# A nanobody against a fluoroacetyl-CoA-specific thioesterase-like protein

The target is a fluoroacetyl-CoA-specific thioesterase-like domain-containing protein from Actinomycetes.

Target sequence: MQIWRTPETVDLLTAAVAPGDRIDRSFEVGAGMLTDHVPGSPPVLSTPALIGLLEDTAAGILRPRLAPGASSVGTWIGVHHRAPALSGDRVDVAATVATVAGRWITFDVTASVAGRVIGNGQVTQTLIRATKA

Starting nanobody, numbered sequentially along the chain: QVQLVESGGGVVQAGGSLRLSCAASGSKLYYYPTAWYRQAPGNVRRLVAAILPSSYFKNYEDSVRGRFTISRDNAENTVSLQMNSLKPEDTAIYYCNVDLTSISSTKSYKSWGQGTQVTVSS

Backbone model:
Amino acid sequence: MQIWRTPETVDLLTAAVAPGDRIDRSFEVGAGMLTDHVPGSPPVLSTPALIGLLEDTAAGILRPRLAPGASSVGTWIGVHHRAPALSGDRVDVAATVATVAGRWITFDVTASVAGRVIGNGQVTQTLIRATKA
Amino acid sequence: QVQLVESGGGVVQAGGSLRLSCAASGSKLYYYPTAWYRQAPGNVRRLVAAILPSSYFKNYEDSVRGRFTISRDNAENTVSLQMNSLKPEDTAIYYCNVDLTSISSTKSYKSWGQGTQVTVSS
């Protein structure tokens, strides 16, 4: 089986991305992001919501650069959920391009509340050509 | 260079409904997190509802959960807020917001509409 060469990335993006390119966003934790699985404890930011914030932020570098007919999709996620966040907390999310391997772009991602890391890891976005049915 | 125009505000009796709409030009809303904020007289602007590009995650302030619904129409490039069971404490100016990213800078910034007034009488 042959590993794909660096393919048509220029055909799927209108501007290149490179290792070190970074996006930062902030989100307020609200009712739709919480879990209450621990009785007697306040609801906390759920792991699925944390992952969603990390992945969406990483994809935010790519979306405005997508060529016509192109999309980016999440294809791998590896995240540690290190600490809780409560309703009303401001979650600061950073995503930095770590590697570019053809259509696969992997980001280092970090989420923090008031400077304390609450989650970190990596996300891979894959560039694809949208299919017409 | 995104312009946001809110509409749908007005005066309504408590228990009534309104639907706010925010039309965007200059970029596609599904690229970015979008939200509605509100500001009551003498208060700071506060988040009401947000929707991520994937539409998997919608976020609501506790006081509106179950009464308000945020939605996005990608074909019309609009974000809407359906407001049901309105209360006098919902009276505020409502603002549409987009969290943009510049291609020439990796910093994000927020773009705002001019706002639409919602007044709920008892």

All structures and binding effects here are computed rather than measured, and may be mistaken.

## CDR2 and the neighboring loops

The first variant makes the substitution F57->L in the binder's CDR2, where phenylalanine rests against the target's helical residues P48, A49 and G52. It is predicted to bind more tightly and becomes the best design so far. Leucine reaches target M33, A49 and L53, suggesting that a smaller, branched side chain fits this nonpolar patch better.

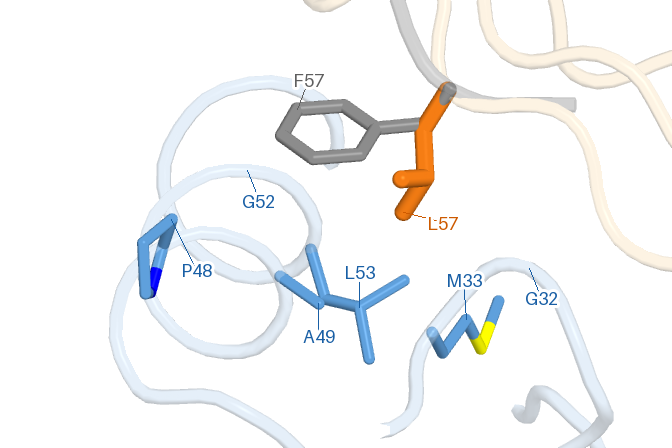
F57->L, with the old side chain gray, the new one orange, and target residues including M33, A49 and L53 blue. Only one of the repeated predictions is pictured each time, with dashes for its possible hydrogen bonds; some don't hold up in repeat predictions, and the text doesn't count them.

In Y32->N/S55->V/N59->S/S108->E, binder Y32 initially touches target P64, and N59 hydrogen-bonds to the target backbone at E28 and G30 through G32. The two serines make little contact. Predicted affinity is essentially unchanged, and the variant is not kept. N32, S59 and E108 form hydrogen bonds to target R25, G30 and S26, respectively, perhaps offsetting the contacts lost.

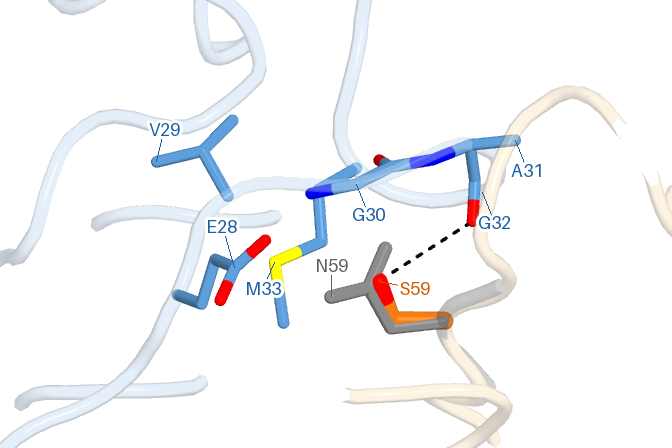
N59->S beside target residues E28 through M33.

Y31->G/D99->T replaces a CDR1 ring lying against target R63 and P64, and a CDR3 carboxylate paired with target R25. Predicted affinity falls sharply. The nanobody can no longer be placed reliably, plausibly because it loses both packing and a salt bridge.

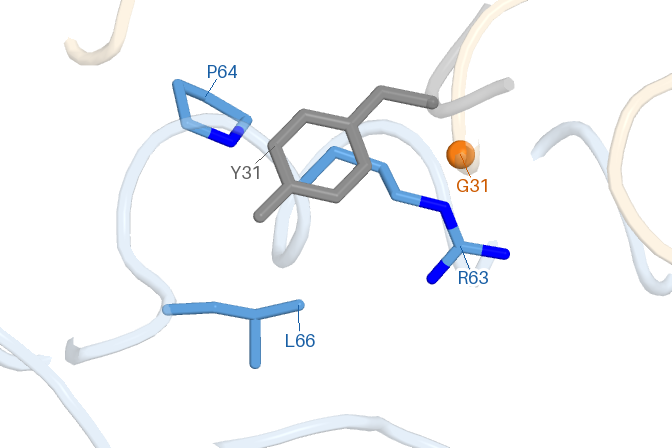
Y31->G near target R63, P64 and L66.

P33->N/L57->F/T101->Q/I103->F alters all three binder loops. P33 contacts target R25 and F27, L57 occupies the nonpolar patch, T101 grazes target I23 and R25, and I103 meets target R65. The combination is predicted to weaken binding greatly. No dependable complex emerges, so the loss cannot be traced to one substitution.

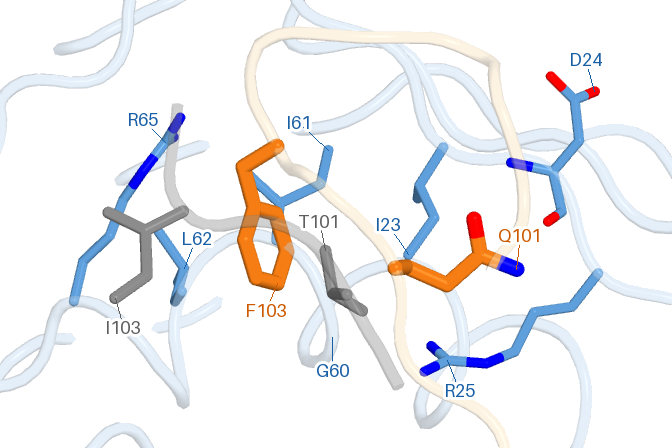
I103->F and T101->Q laid onto the earlier design's pose, near target I23, R25 and R65.

L57->E changes only the leucine touching target M33, A49 and L53. This variant is predicted to bind far more weakly. Its placement is uncertain, but a likely cause is the cost of stripping water from a carboxylate among nonpolar side chains.

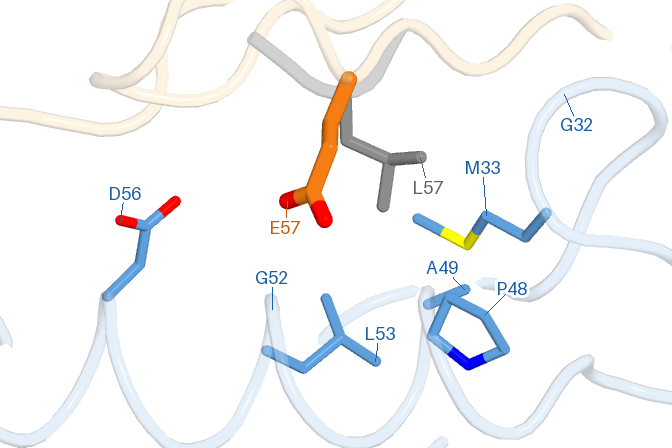
L57->E laid onto the earlier design's pose, beside target M33, A49 and L53.

L57->F/T101->Q/I103->F/S108->G again changes the binder residues facing the nonpolar patch and target I23, R25 and R65, plus a serine with no lasting contact. Predicted affinity falls steeply. F57 still meets the patch, Q101 touches target I23, and F103 touches target P64 and R65. However, binder P33 loses target F27, and binder Y60 loses its backbone hydrogen bond to target A31, so the bulkier residues may shift the whole interface.

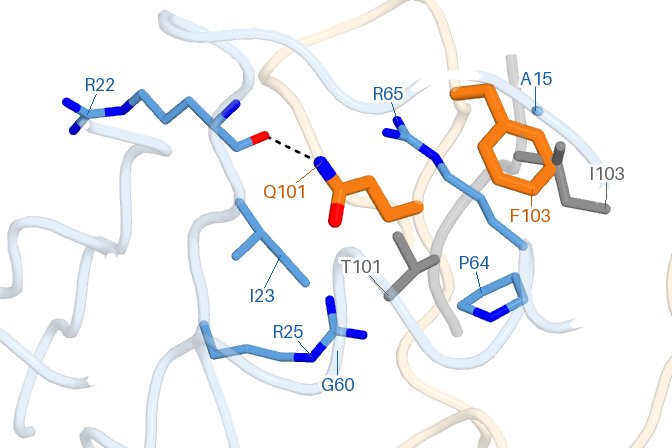
I103->F and T101->Q near target I23, P64 and R65.

## CDR2 at the target helix, and positions along CDR3

The best design so far still carries only F57->L. Adding L52->Q/S104->T replaces a leucine touching target F27 and D56, and a CDR3 serine without a stable partner. Predicted affinity rises substantially, and both substitutions are carried forward. Q52 lies against target F27 and L53, while T104 just brushes target R65. Binder L57 gains contact with target G52 and binder T101 gains a backbone hydrogen bond to target R25, although binder N59 loses its bond to target G30. A small reseating may explain the gain, but neither substitution can be credited alone.

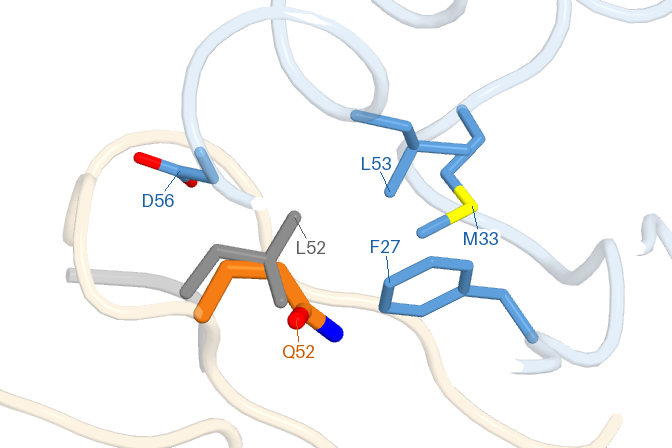
L52->Q among target F27, M33, L53 and D56.

In Q52->L/S55->G/L57->F/K107->T, binder Q52 starts against target F27 and L53, and L57 against target A49, G52 and L53. S55 and K107 have no regular partners. The variant is predicted to bind much more weakly. L52 adds contact with target D56, while F57 trades target L53 for P48. Given the first variant, phenylalanine probably accounts for part of the loss.

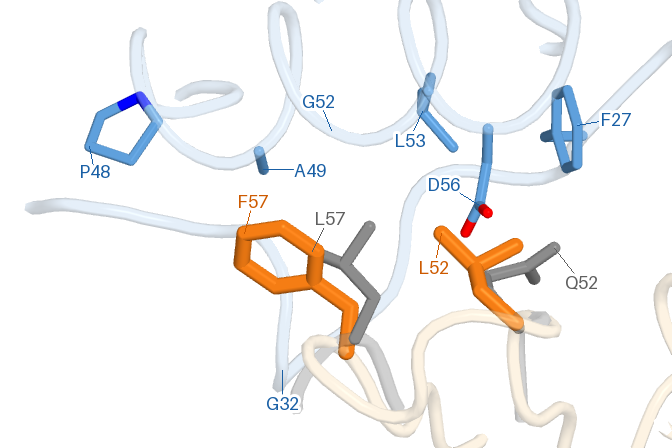
L57->F and Q52->L near target F27, P48, L53 and D56.

K107->T alone replaces a CDR3 lysine that makes no lasting contact. Predicted affinity holds about level, and the lysine stays. Threonine also finds no partner, consistent with a position outside the interface.

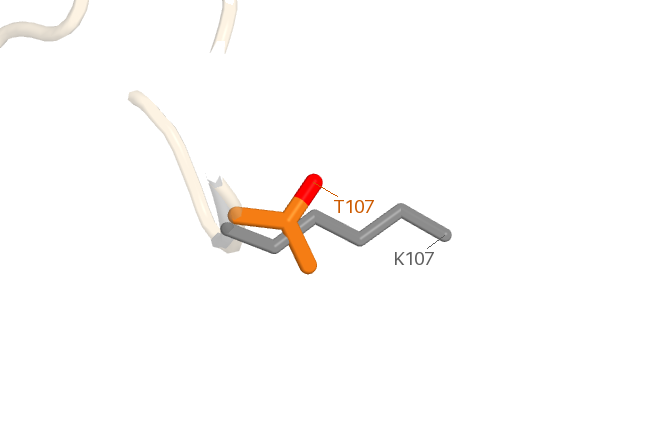
K107->T, with no target residue close enough to draw.

L57->F/T101->Q changes the leucine on the target helix and a threonine that touches target I23 and hydrogen-bonds through its backbone to target R25. The pair is predicted to weaken binding severely. No reliable structure results. Phenylalanine is again suspect, and glutamine's share cannot be separated.

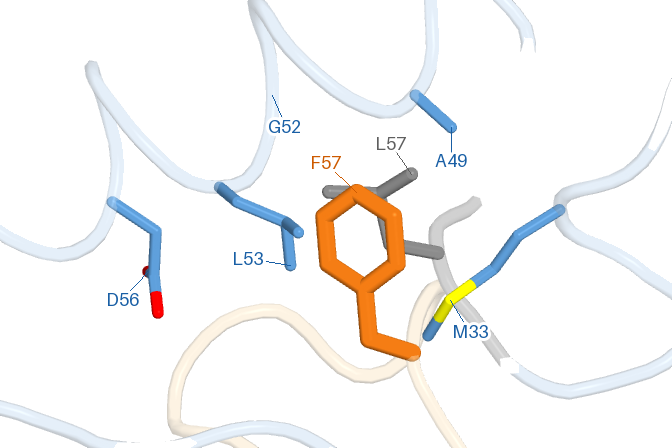
L57->F beside target A49, G52 and L53.

Q52->L/P53->A/S55->G/K110->Y replaces the glutamine at target F27 and L53, a proline against target D56 and R63, and two residues without persistent contacts. This combination is predicted to strengthen binding and becomes the best design so far. L52 touches target F27, L53 and D56, while A53 keeps the R63 contact and hydrogen-bonds through its backbone to D56. Alanine has the backbone NH that proline lacks, which may explain the gain, although that substitution is not isolated. Binder Y56 also takes over target G52 from L57, and binder N59 gains bonds to target G30 and A31.

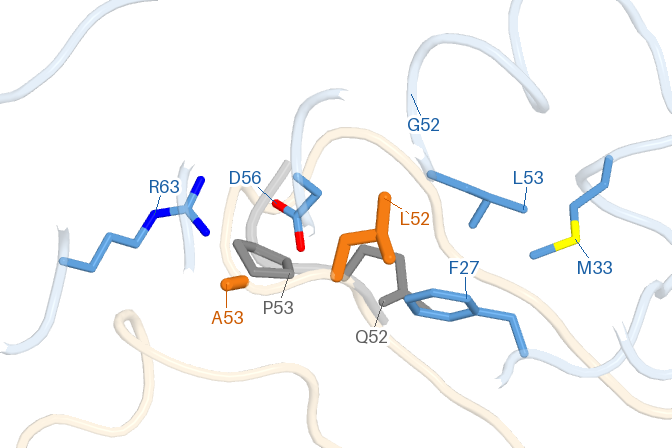
Q52->L and P53->A near target F27, D56 and R63.

## Around the target's R25 strand and the following loop

P33->A/N59->E alters the proline against target R25 and F27, and the asparagine bonded to the target backbone at E28, G30 and A31. Predicted affinity falls a long way. The complex cannot be modelled with confidence, but glutamate lacks asparagine's hydrogen-bond donor, and alanine may loosen CDR1.

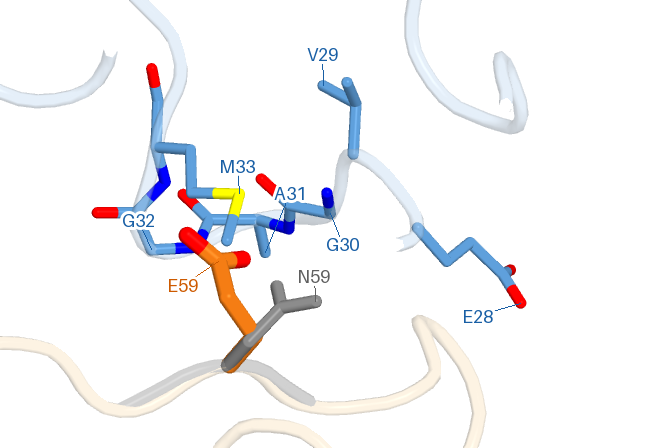
N59->E laid onto the earlier design's pose, beside target E28 through M33.

Y32->R exchanges the CDR1 tyrosine resting on target P64. The resulting nanobody is predicted to bind far more weakly. R32 sits near target R25, binder D99 and T101 lose their backbone hydrogen bonds to that arginine, and binder A53 loses target R63. Charge repulsion is the likely cause, since neutral asparagine is tolerated here in an earlier combination.

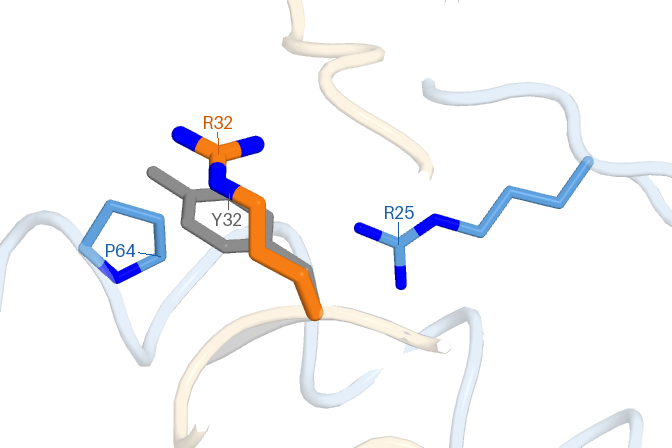
Y32->R with target R25 and P64.

L52->F/A53->S/N59->R/S102->L changes the CDR2 pair contacting target F27, L53, D56 and R63, the asparagine on the target's G30 loop, and a serine grazing target R22 and I23. Together they are predicted to weaken binding greatly. No trustworthy placement is found, so crowding by phenylalanine or arginine remains a conjecture.

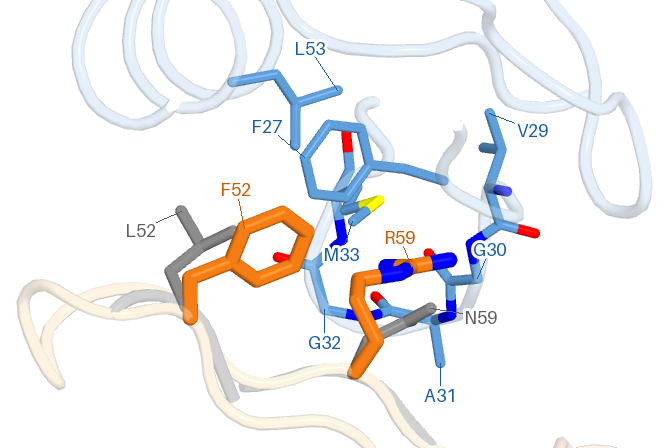
N59->R and L52->F laid onto the earlier design's pose, near target F27, G30, M33 and L53.

D99->G removes the CDR3 side chain that forms a salt bridge with target R25. Predicted affinity falls sharply. Glycine holds no lasting contact, binder T101 loses its bond to R25, and binder Y32 and A53 part from target P64 and R63. Although binder Y31 gains a backbone bond to R25, the charge pair appears to anchor the surrounding interface.

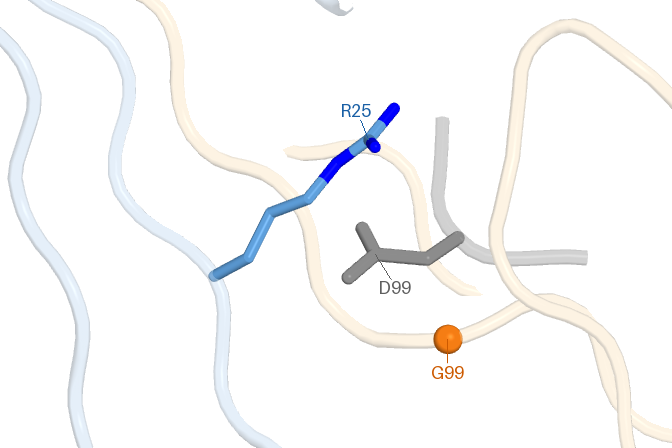
D99->G beside target R25.

## What the target favors

The best design overall carries P53->A/S55->G/F57->L/S104->T/K110->Y, with position 52 back at leucine. Its interface is confidently modelled, and it is predicted to bind far more tightly than the starting nanobody.

Final sequence: QVQLVESGGGVVQAGGSLRLSCAASGSKLYYYPTAWYRQAPGNVRRLVAAILASGYLKNYEDSVRGRFTISRDNAENTVSLQMNSLKPEDTAIYYCNVDLTSITSTKSYYSWGQGTQVTVSS

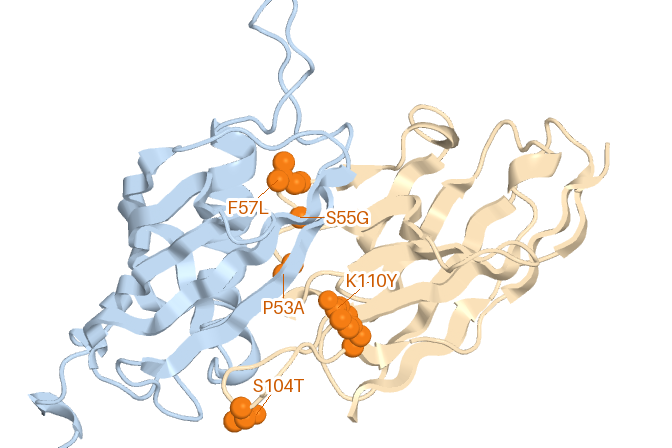
The final complex, with the target pale blue, the binder pale orange, and side chains that differ from the start as orange spheres.

The predictions favor a binder that surrounds target R25 with an aspartate at 99, the backbone of T101 and the ring of P33. Binder Y31 and Y32 supply aromatic packing around target P64, while I103 provides a branched nonpolar contact near target I61 and R65.

In CDR2, they favor leucine at 57 against target M33 and A49, and a small, neutral hydrogen-bonding residue at 59. Leucine and glutamine both serve at 52 beside target F27, and a free backbone NH at 53 may help engage target D56.

They disfavor phenylalanine or glutamate at binder position 57, a positive charge at 32, and loss of the carboxylate at 99. Bulkier residues at 52, 101 and 103 and charged residues at 59 also warrant caution, though these appear only alongside other substitutions.